Client: The feature that stands out at this site is a glutamate on a strand of the target, an acidic residue that shares the surface with several histidines. The target is a bacterial mRNA interferase toxin of the RelE/StbE family, from a type II toxin-antitoxin system, and the binder is a nanobody. Here are the two starting sequences, each numbered sequentially from its first residue.

Target: MLKIRYSSRFKKDFKAIVKRGYDVKLLEEVLNLLVQEKVLPQKYLDHPLTGNYAGHRECHITPDWLLIYKIEGDILILSLTRTGTHSDLY

Starting nanobody, the first parent sequence: QVQLVESGGGLVQAGGSLRLSCAASGSITNVALMGWYRQAPGKERELVAAIDDGGRTYYADSVKGRFTISRDNAKNTVYLQMNSLKPEDTAVYYCNFHERVRGGPPGRFNEYWGKGTPVTVSS

Predicted starting complex, target first:
Amino acid sequence: MLKIRYSSRFKKDFKAIVKRGYDVKLLEEVLNLLVQEKVLPQKYLDHPLTGNYAGHRECHITPDWLLIYKIEGDILILSLTRTGTHSDLY
Amino acid sequence: QVQLVESGGGLVQAGGSLRLSCAASGSITNVALMGWYRQAPGKERELVAAIDDGGRTYYADSVKGRFTISRDNAKNTVYLQMNSLKPEDTAVYYCNFHERVRGGPPGRFNEYWGKGTPVTVSS
């Protein structure tokens, strides 16, 4: 089971998304799957990123709520990098 | 009442191309996510492609490089350009929209499905 790490930017992103009224339980559901290294169901649209986020993945917690994360399997770490809507992140 | 209507399916030879369209009838305003799914006989429905309202796209591995999803927000229409078709692409193709629910907390969506359009790819 992976150990979760949070970036400072992720903590700010998370506060903002919660302030908007998004349901934290939906993020927890995705994290429970990720820490177990399970393949995410198709509805989460999970995919690798390139460029500045090479080595990261992105999934959709909801149709408009994104999570950018990285699995460092050699050290058993799930790094949470960013979260928010498309306009928040891009 | 919102209905999604697919068009553009049919019979095509392997290596050929088809362009699917799906348009919403009725009043729909704020579609966060549009997608295409497919289901072959005896198999589970699978996600083919999706596009969000910022233009970010997702593709199943089996179709990357061959299929292109796009959307026209003014017409509430999603398209799937299918190139280099293979017999394995034979399925009924369904479109799917997620519309943001007005009012209340964010992250709630009305989900709509089309009736499906058959695609047959012959060898």
């Amino acid at each position: 089971m992976l150990k979760i790490r949070y970036s400072s930017r992720f903590k700010k992103d998370f506060k903002a998304i919660v302030k908007r009224g998004y349901d934290v339980k939906l993020l927890e559901e995705v994290l429970n799957l990720l820490v177990q290294e399970k393949v995410l169901p198709q509805k989460y649209l999970d995919h690798p990123l390139t460029g500045n986020y090479a080595g990261h993945r992105e999934c959709h917690i909801t149709p408009d709520w994104l999570l950018i994360y990285k699995i460092e399997g050699d050290i058993l770490i799930l790094s949470l990098t960013r979260t928010g809507t498309h306009s928040d992140l891009y | 009442q919102v209905q999604l209507v697919e068009s553009g399916g049919g019979l095509v030879q392997a290596g050929g191309s088809l362009r699917l369209s799906c348009a919403a009838s009725g009043s729909i305003t704020n579609v966060a996510l549009m997608g295409w799914y497919r289901q072959a006989p005896g198999k589970e429905r699978e996600l083919v492609a999706a596009i969000d309202d910022g233009g970010r796209t997702y593709y199943a591995d089996s179709v990357k490089g061959r299929f292109t999803i796009s959307r026209d927000n003014a017409k509430n229409t999603v398209y799937l350009q299918m190139n280099s078709l293979k017999p394995e692409d034979t399925a009924v193709y369904y479109c799917n929209f997620h519309e943001r629910v007005r009012g209340g907390p964010p992250g709630r969506f009305n989900e709509y499905w089309g009736k499906g359009t058959p695609v047959t790819v012959s060898s």

What meets that glutamate at the start?

Consultant: The glutamate is E58 of the target, and the nanobody's R56, in CDR2, forms a salt bridge with it while also reaching target residues H86 and Y90. Around that pair, nanobody L33, A50 and Y58 lie against the target's L45, with L33 also on P63. The backbone of L47 hydrogen-bonds to Q42. From CDR3, H98 touches P63, R100 pairs with D64, P106 covers R20, G21 and Y22, and F109 spans T62, P63 and D64. Every structure and every ranking we discuss is computed, and nothing here is a laboratory measurement of binding.

Client: Start with Y58K, then. In the parent sequence, nanobody Y58 sits in CDR2 with its ring against the target's L45. What does a lysine do there?

Consultant: The mutant ranks worse, so Y58 stays. K58 still reaches L45, adds H47, and its side chain hydrogen-bonds to the backbone of D46. On paper that is more contact, not less. A likely reason for the drop is that a flexible, charged chain is a poor substitute for an aromatic ring against a greasy leucine.

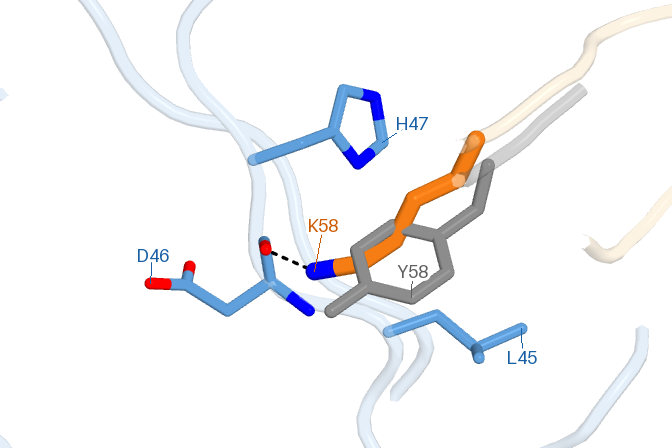
Y58K in close-up, with the old side chain gray, the new one orange, and target residues L45, D46 and H47 in blue. Throughout, dashed lines are the polar contacts of just the one model drawn; some don't hold up in repeat predictions, and the text doesn't count them.

Client: Now P106F, in CDR3. P106 rests on three target residues, R20, G21 and Y22. Does a large aromatic ring do better or worse than the compact proline?

Consultant: Neither: the mutant ranks level with its parent, and the parent sequence is kept. F106 holds on to R20 and Y22 but loses G21, and elsewhere R56 loses its packing against H86. One nonpolar side chain replaces another here, which may be why so little changes.

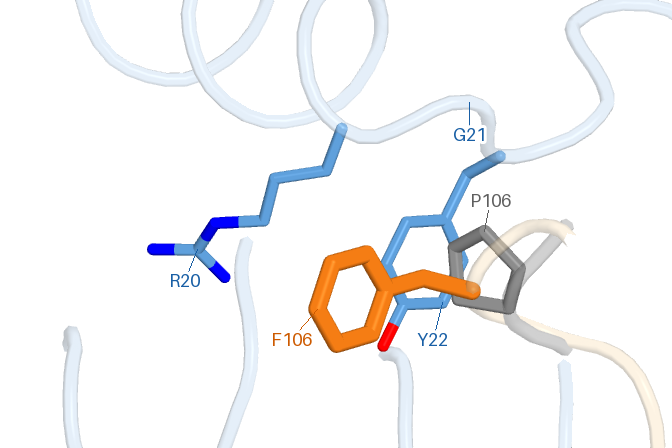
P106F in close-up beside target residues R20, G21 and Y22.

Client: What about L33F in CDR1? L33 fits against two nonpolar target residues, L45 and P63, and phenylalanine is nonpolar too.

Consultant: It ranks worse, and L33 remains. The model doesn't settle on a trustworthy placement for this mutant, so its new contacts can't be read. Phenylalanine is bulkier than leucine, and a tight fit at this spot is a reasonable guess, but no more than that.

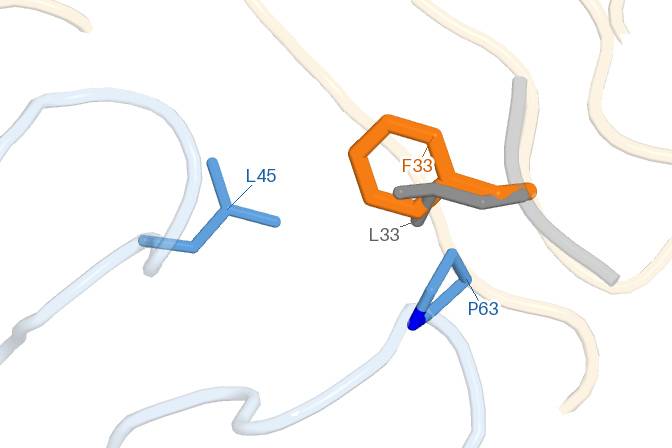
L33F in close-up, with target residues L45 and P63.

Client: F109R next. F109, in CDR3, covers T62, P63 and D64 of the target. Since D64 is acidic, an arginine might find a partner there, although nanobody R100 already pairs with it.

Consultant: This mutant ranks far worse, and the parent sequence stands. Again the predicted placement is too uncertain to say what R109 touches. The probable cost is the nonpolar, aromatic surface that F109 lays over P63, which a charged side chain doesn't replace.

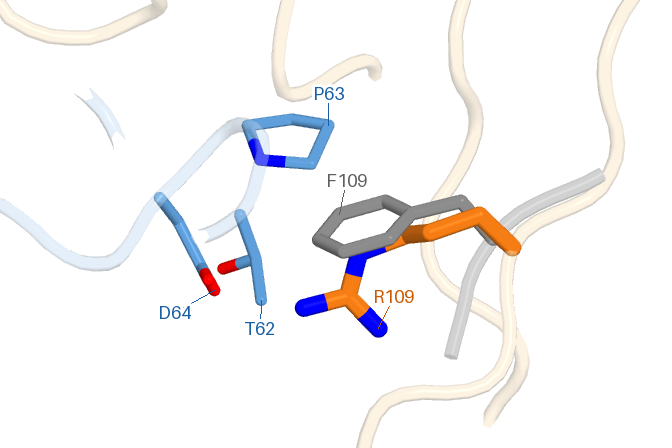
F109R in close-up, laid onto the pose of the earlier design, with target residues T62, P63 and D64.

Client: Then H98N. H98 is another CDR3 residue, and its one target contact is P63. Does the histidine ring matter?

Consultant: Apparently not much. The mutant ranks about equal to the parent sequence, which is retained. N98 still lies against P63, and both side chains are polar, so the exchange seems to disturb little.

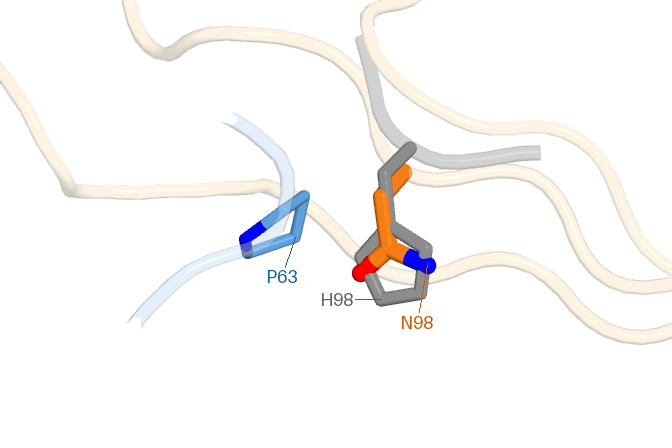
H98N in close-up, with target residue P63.

Client: Back to the glutamate, with R56F. R56 has the salt bridge to E58, packs against H86 and Y90, and hydrogen-bonds to Y90. Phenylalanine gives up all the charge and polarity.

Consultant: Even so, the mutant ranks better and becomes the new parent sequence. F56 turns to a different pair of target residues, H47 and H60. An aromatic ring can stack well with histidines, which may compensate for the lost salt bridge. The nanobody still carries D52 nearby in CDR2 at this stage, and that context could matter.

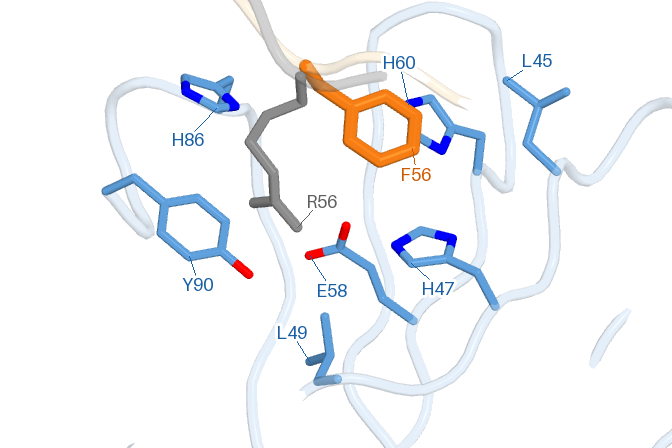
R56F in close-up, among target residues L45, H47, L49, E58, H60, H86 and Y90.

Client: The next mutant, D52T/F56R, carries two mutations. It restores arginine at 56, where F56 now packs on H47 and H60, and it replaces D52, which only grazes H60, P63 and H86.

Consultant: It ranks better again and is carried forward. R56 recovers its salt bridge with E58 and its packing on H86, while T52 makes only slight contact with H60. Nanobody Y58 gains contacts with H47 and H60, plus a hydrogen bond to H60. The backbone hydrogen bond from G54 to H86 is lost.

This trial alone can't divide the credit. Yet the new parent sequence differs from the starting nanobody only by D52T, and it ranks above it by two steps. That suggests threonine suits position 52 when arginine is at 56, perhaps because it removes a negative charge near the acidic E58.

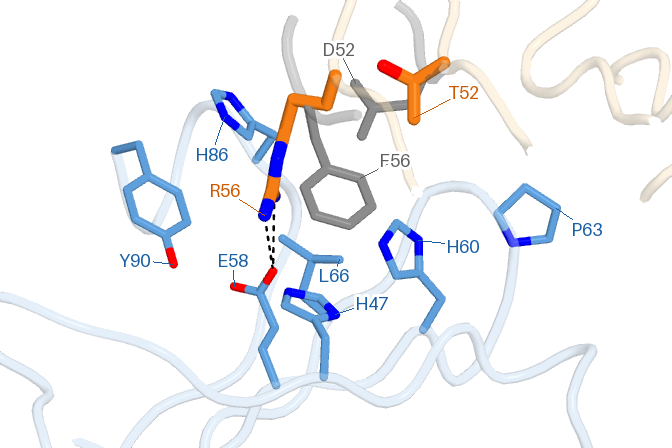
F56R and D52T in close-up, with target residues H47, E58, H60, P63, L66, H86 and Y90.

Client: Consider R56S/P106Q. R56 holds E58 and H86, and P106 covers R20, G21 and Y22. Both replacements are polar and uncharged.

Consultant: That mutant ranks far worse, so both original residues stay. S56 hydrogen-bonds to H86 but has no charge to offer E58. Q106 touches R20 and Y22, with a backbone-to-backbone hydrogen bond to R20. L47 gains L45 and P105 gains G21, but Y58 loses H60 altogether. The lost salt bridge is a plausible cause, though the two mutations came together and their shares can't be separated.

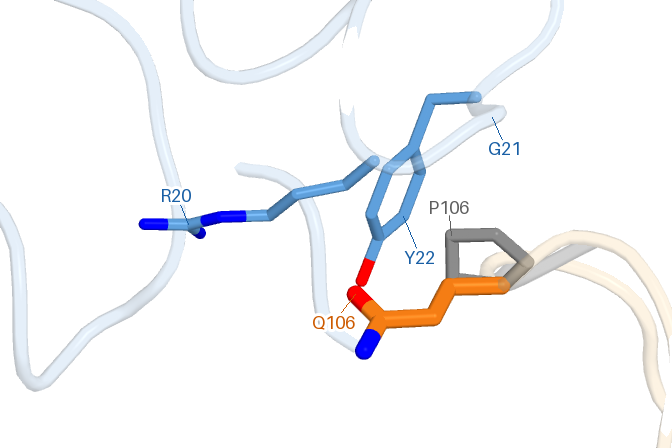
P106Q, from the R56S/P106Q mutant, in close-up with target residues R20, G21 and Y22.

Client: R56Y/Y58L puts an aromatic residue at 56 again, this time with a hydroxyl, and removes the one at 58. Y58 currently touches L45, H47 and H60 and hydrogen-bonds to H60, while R56 has E58 and H86.

Consultant: It ranks far worse, and the parent sequence is unchanged. No dependable placement emerges for either new side chain. The mutant gives up both the arginine charge and the tyrosine's polar, aromatic side chain, and either loss could weigh against it. Which one matters more stays open.

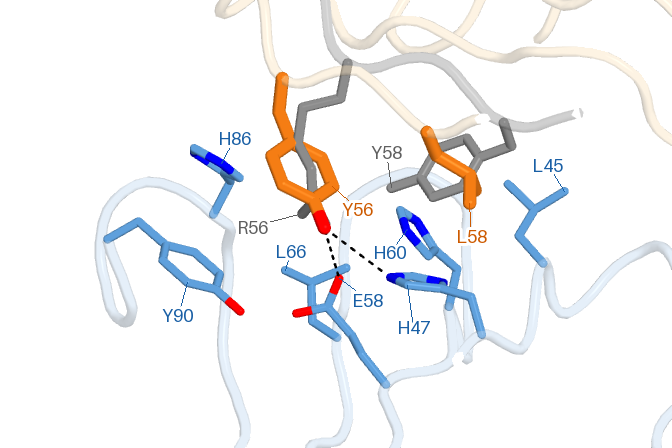
R56Y and Y58L in close-up, with target residues L45, H47, E58, H60, L66, H86 and Y90.

Client: Now a single mutation, A50M. A50 is a small CDR2 residue lying against L45. Methionine offers more nonpolar surface to the same leucine.

Consultant: The mutant ranks far worse, and A50 is kept. M50 still packs against L45, so the listed contacts don't explain the fall. Size is the obvious difference, and a longer side chain may crowd a place that suits alanine.

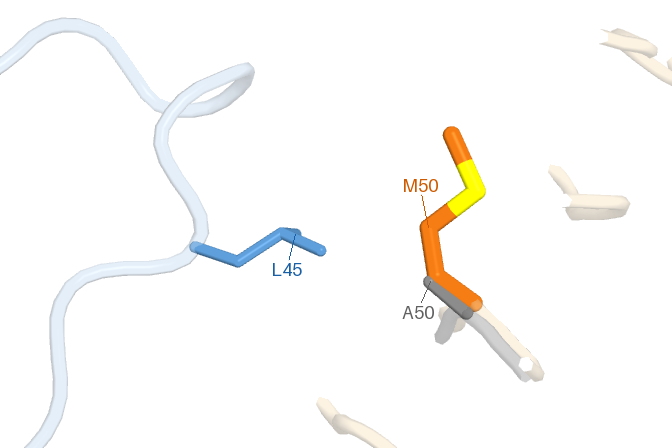
A50M in close-up, with target residue L45.

Client: R56G would show what position 56 contributes on its own. R56 forms the salt bridge to E58 and packs on H86, and glycine has no side chain at all.

Consultant: It ranks far worse, which leaves R56 in place. G56 makes only passing contact with H86, and nothing now answers the charge of E58. With no second mutation to confuse matters, the loss belongs to the arginine side chain in this parent sequence. The missing salt bridge is the likeliest reason.

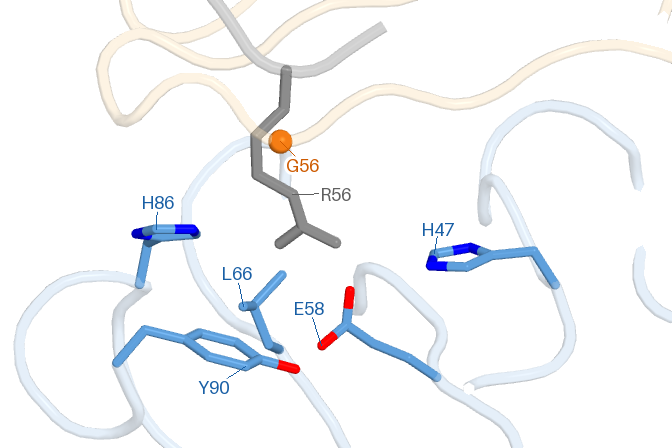
R56G in close-up, with target residues H47, E58, L66, H86 and Y90.

Client: At 109, what if the side chain stays nonpolar but loses its ring? F109 packs on T62, P63 and D64, and the mutation is F109I.

Consultant: Ranking far worse, this mutant is also set aside. I109 keeps only P63, and the nanobody's predicted pose shifts as a whole. Isoleucine is nonpolar but smaller and not aromatic, so the breadth of the phenylalanine ring probably matters here.

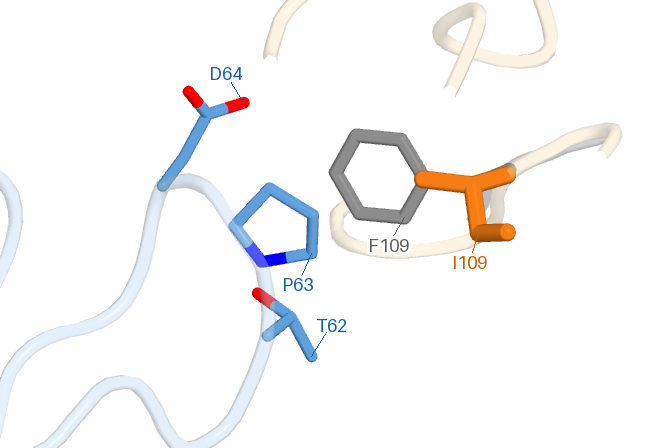
F109I in close-up, with target residues T62, P63 and D64.

Client: G54I is next. G54, in CDR2, has no steady contact with the target in this parent sequence. Does a branched, nonpolar side chain find something to touch?

Consultant: It does, and the mutant ranks better, so I54 joins the parent sequence. The new side chain packs against H86, a target residue that R56 also touches. Glycine has no side chain to offer, so the likely gain is added nonpolar contact on the histidine.

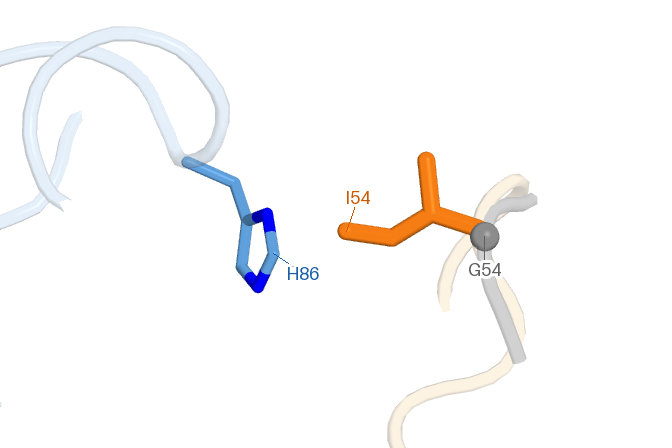
G54I in close-up, with target residue H86.

Client: With I54 in place, A50M could be tried again, joined to G107H. A50 still sits on L45, and G107, in CDR3, barely meets Y22, T62 and D64.

Consultant: A50M/G107H ranks far worse, and the parent sequence holds. Neither new side chain has a reliable predicted position. A50M was just as costly alone in an earlier parent sequence, so it may be enough to account for this result. What G107H contributes is unknown.

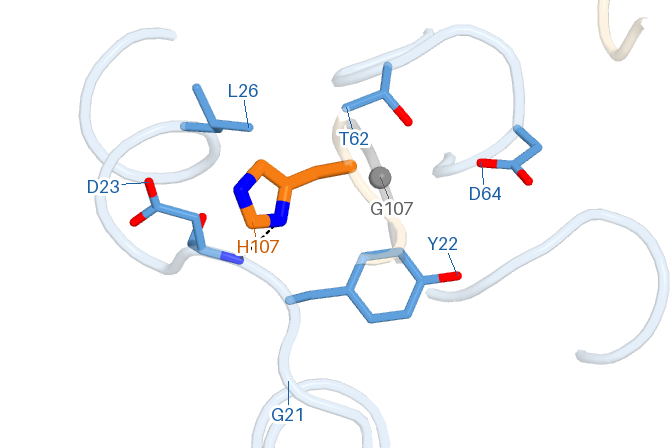
G107H, from the A50M/G107H mutant, in close-up with target residues G21, Y22, D23, L26, T62 and D64.

Client: T52R/F109W keeps an aromatic ring at 109 but makes it larger, and puts a positive charge at 52. T52 only brushes H60, and F109 now packs on P63 and D64.

Consultant: This one ranks far worse as well, with no change to the parent sequence. The placement of both residues is uncertain, so there are no new contacts to interpret. Both replacements are bulkier than what they replace, which may be the trouble, but the blame can't be assigned to either one.

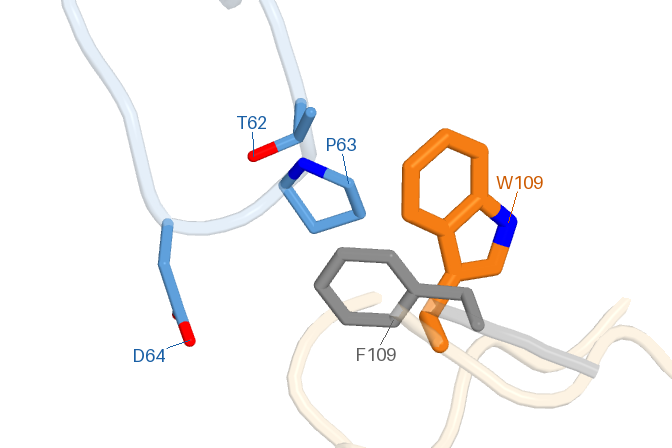
F109W, from the T52R/F109W mutant, in close-up with target residues T62, P63 and D64.

Client: Then I54K/Y58L. I54 packs on H86. Y58 touches L45, H47 and H60, with its hydrogen bond to H60.

Consultant: The pair ranks far worse, and I54 and Y58 both stay. K54 still packs on H86, and L58 keeps L45 and H47 but loses H60 entirely. L47 gains L45 and R56 gains Y90, without rescuing the mutant. Leucine can't make tyrosine's side-chain hydrogen bond, a likely part of the cost, but the lysine's share remains unresolved.

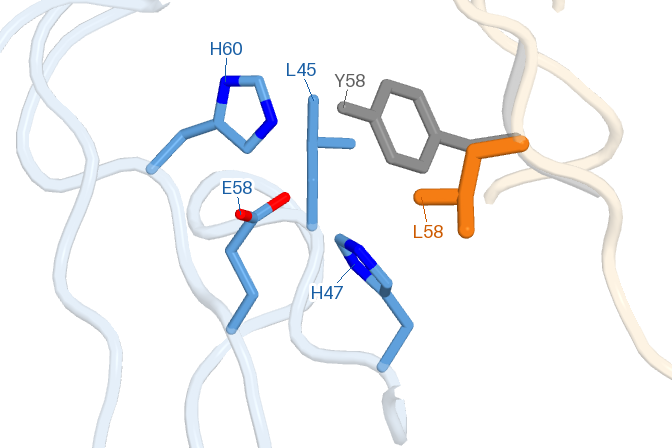
Y58L, from the I54K/Y58L mutant, in close-up with target residues L45, H47, E58 and H60.

Client: L33F deserves a second look, since CDR2 has changed since it was first tried. L33 still packs on L45 and P63.

Consultant: It ranks far worse in this setting, and L33 stays. This time F33 is clearly placed and touches the same two residues, L45 and P63. The contacts therefore don't explain the result. The extra bulk of the ring is a possible reason, consistent with both attempts.

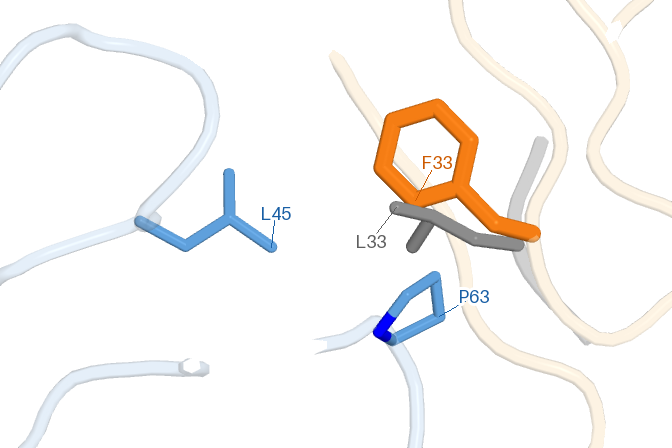
L33F in close-up, in the later parent sequence, with target residues L45 and P63.

Client: So which design stands at the end?

Consultant: The best is the parent sequence that carries D52T and G54I relative to the start. It ranks far better than the starting nanobody, and its interface is predicted with confidence.

Final nanobody: QVQLVESGGGLVQAGGSLRLSCAASGSITNVALMGWYRQAPGKERELVAAITDIGRTYYADSVKGRFTISRDNAKNTVYLQMNSLKPEDTAVYYCNFHERVRGGPPGRFNEYWGKGTPVTVSS

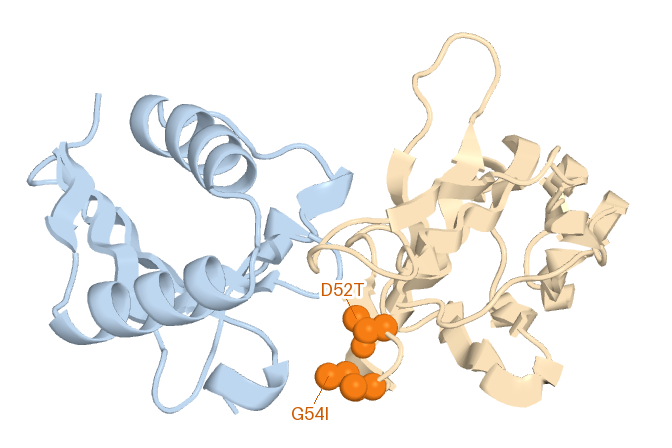
The whole final complex, with the target pale blue, the nanobody pale orange, and the side chains that differ from the start shown as orange spheres.

Client: What does this target want from a binder?

Consultant: The predictions favor a positive charge facing E58. In the final setting that is R56, and removing its side chain alone is very costly. The rule depends on context, since phenylalanine ranked better than arginine while D52 was present.

Around that charge, the histidines favor partners that can pack. I54 does so on H86, and Y58 combines a ring over L45, H47 and H60 with a hydrogen bond to H60. Lysine at 58 ranks worse, and leucine appears only in failed pairs. At 52, threonine looks preferable to aspartate beside R56.

The nonpolar patch of L45 and P63 favors close-fitting side chains: leucine at 33 and alanine at 50. Larger replacements there rank worse even when the contacts survive. At 109, phenylalanine is favored over P63 and D64. Arginine and isoleucine each fail alone, while tryptophan was tried only alongside T52R.

Some positions are more forgiving. H98 accepts asparagine, and P106 accepts phenylalanine, though glutamine there is unresolved. R100's salt bridge with D64 and L47's backbone hydrogen bond to Q42 persist in the final design, but neither residue was varied, so their importance is an expectation. The main things to avoid are losing the charge opposite E58, adding bulk against L45, and giving up the ring at 109.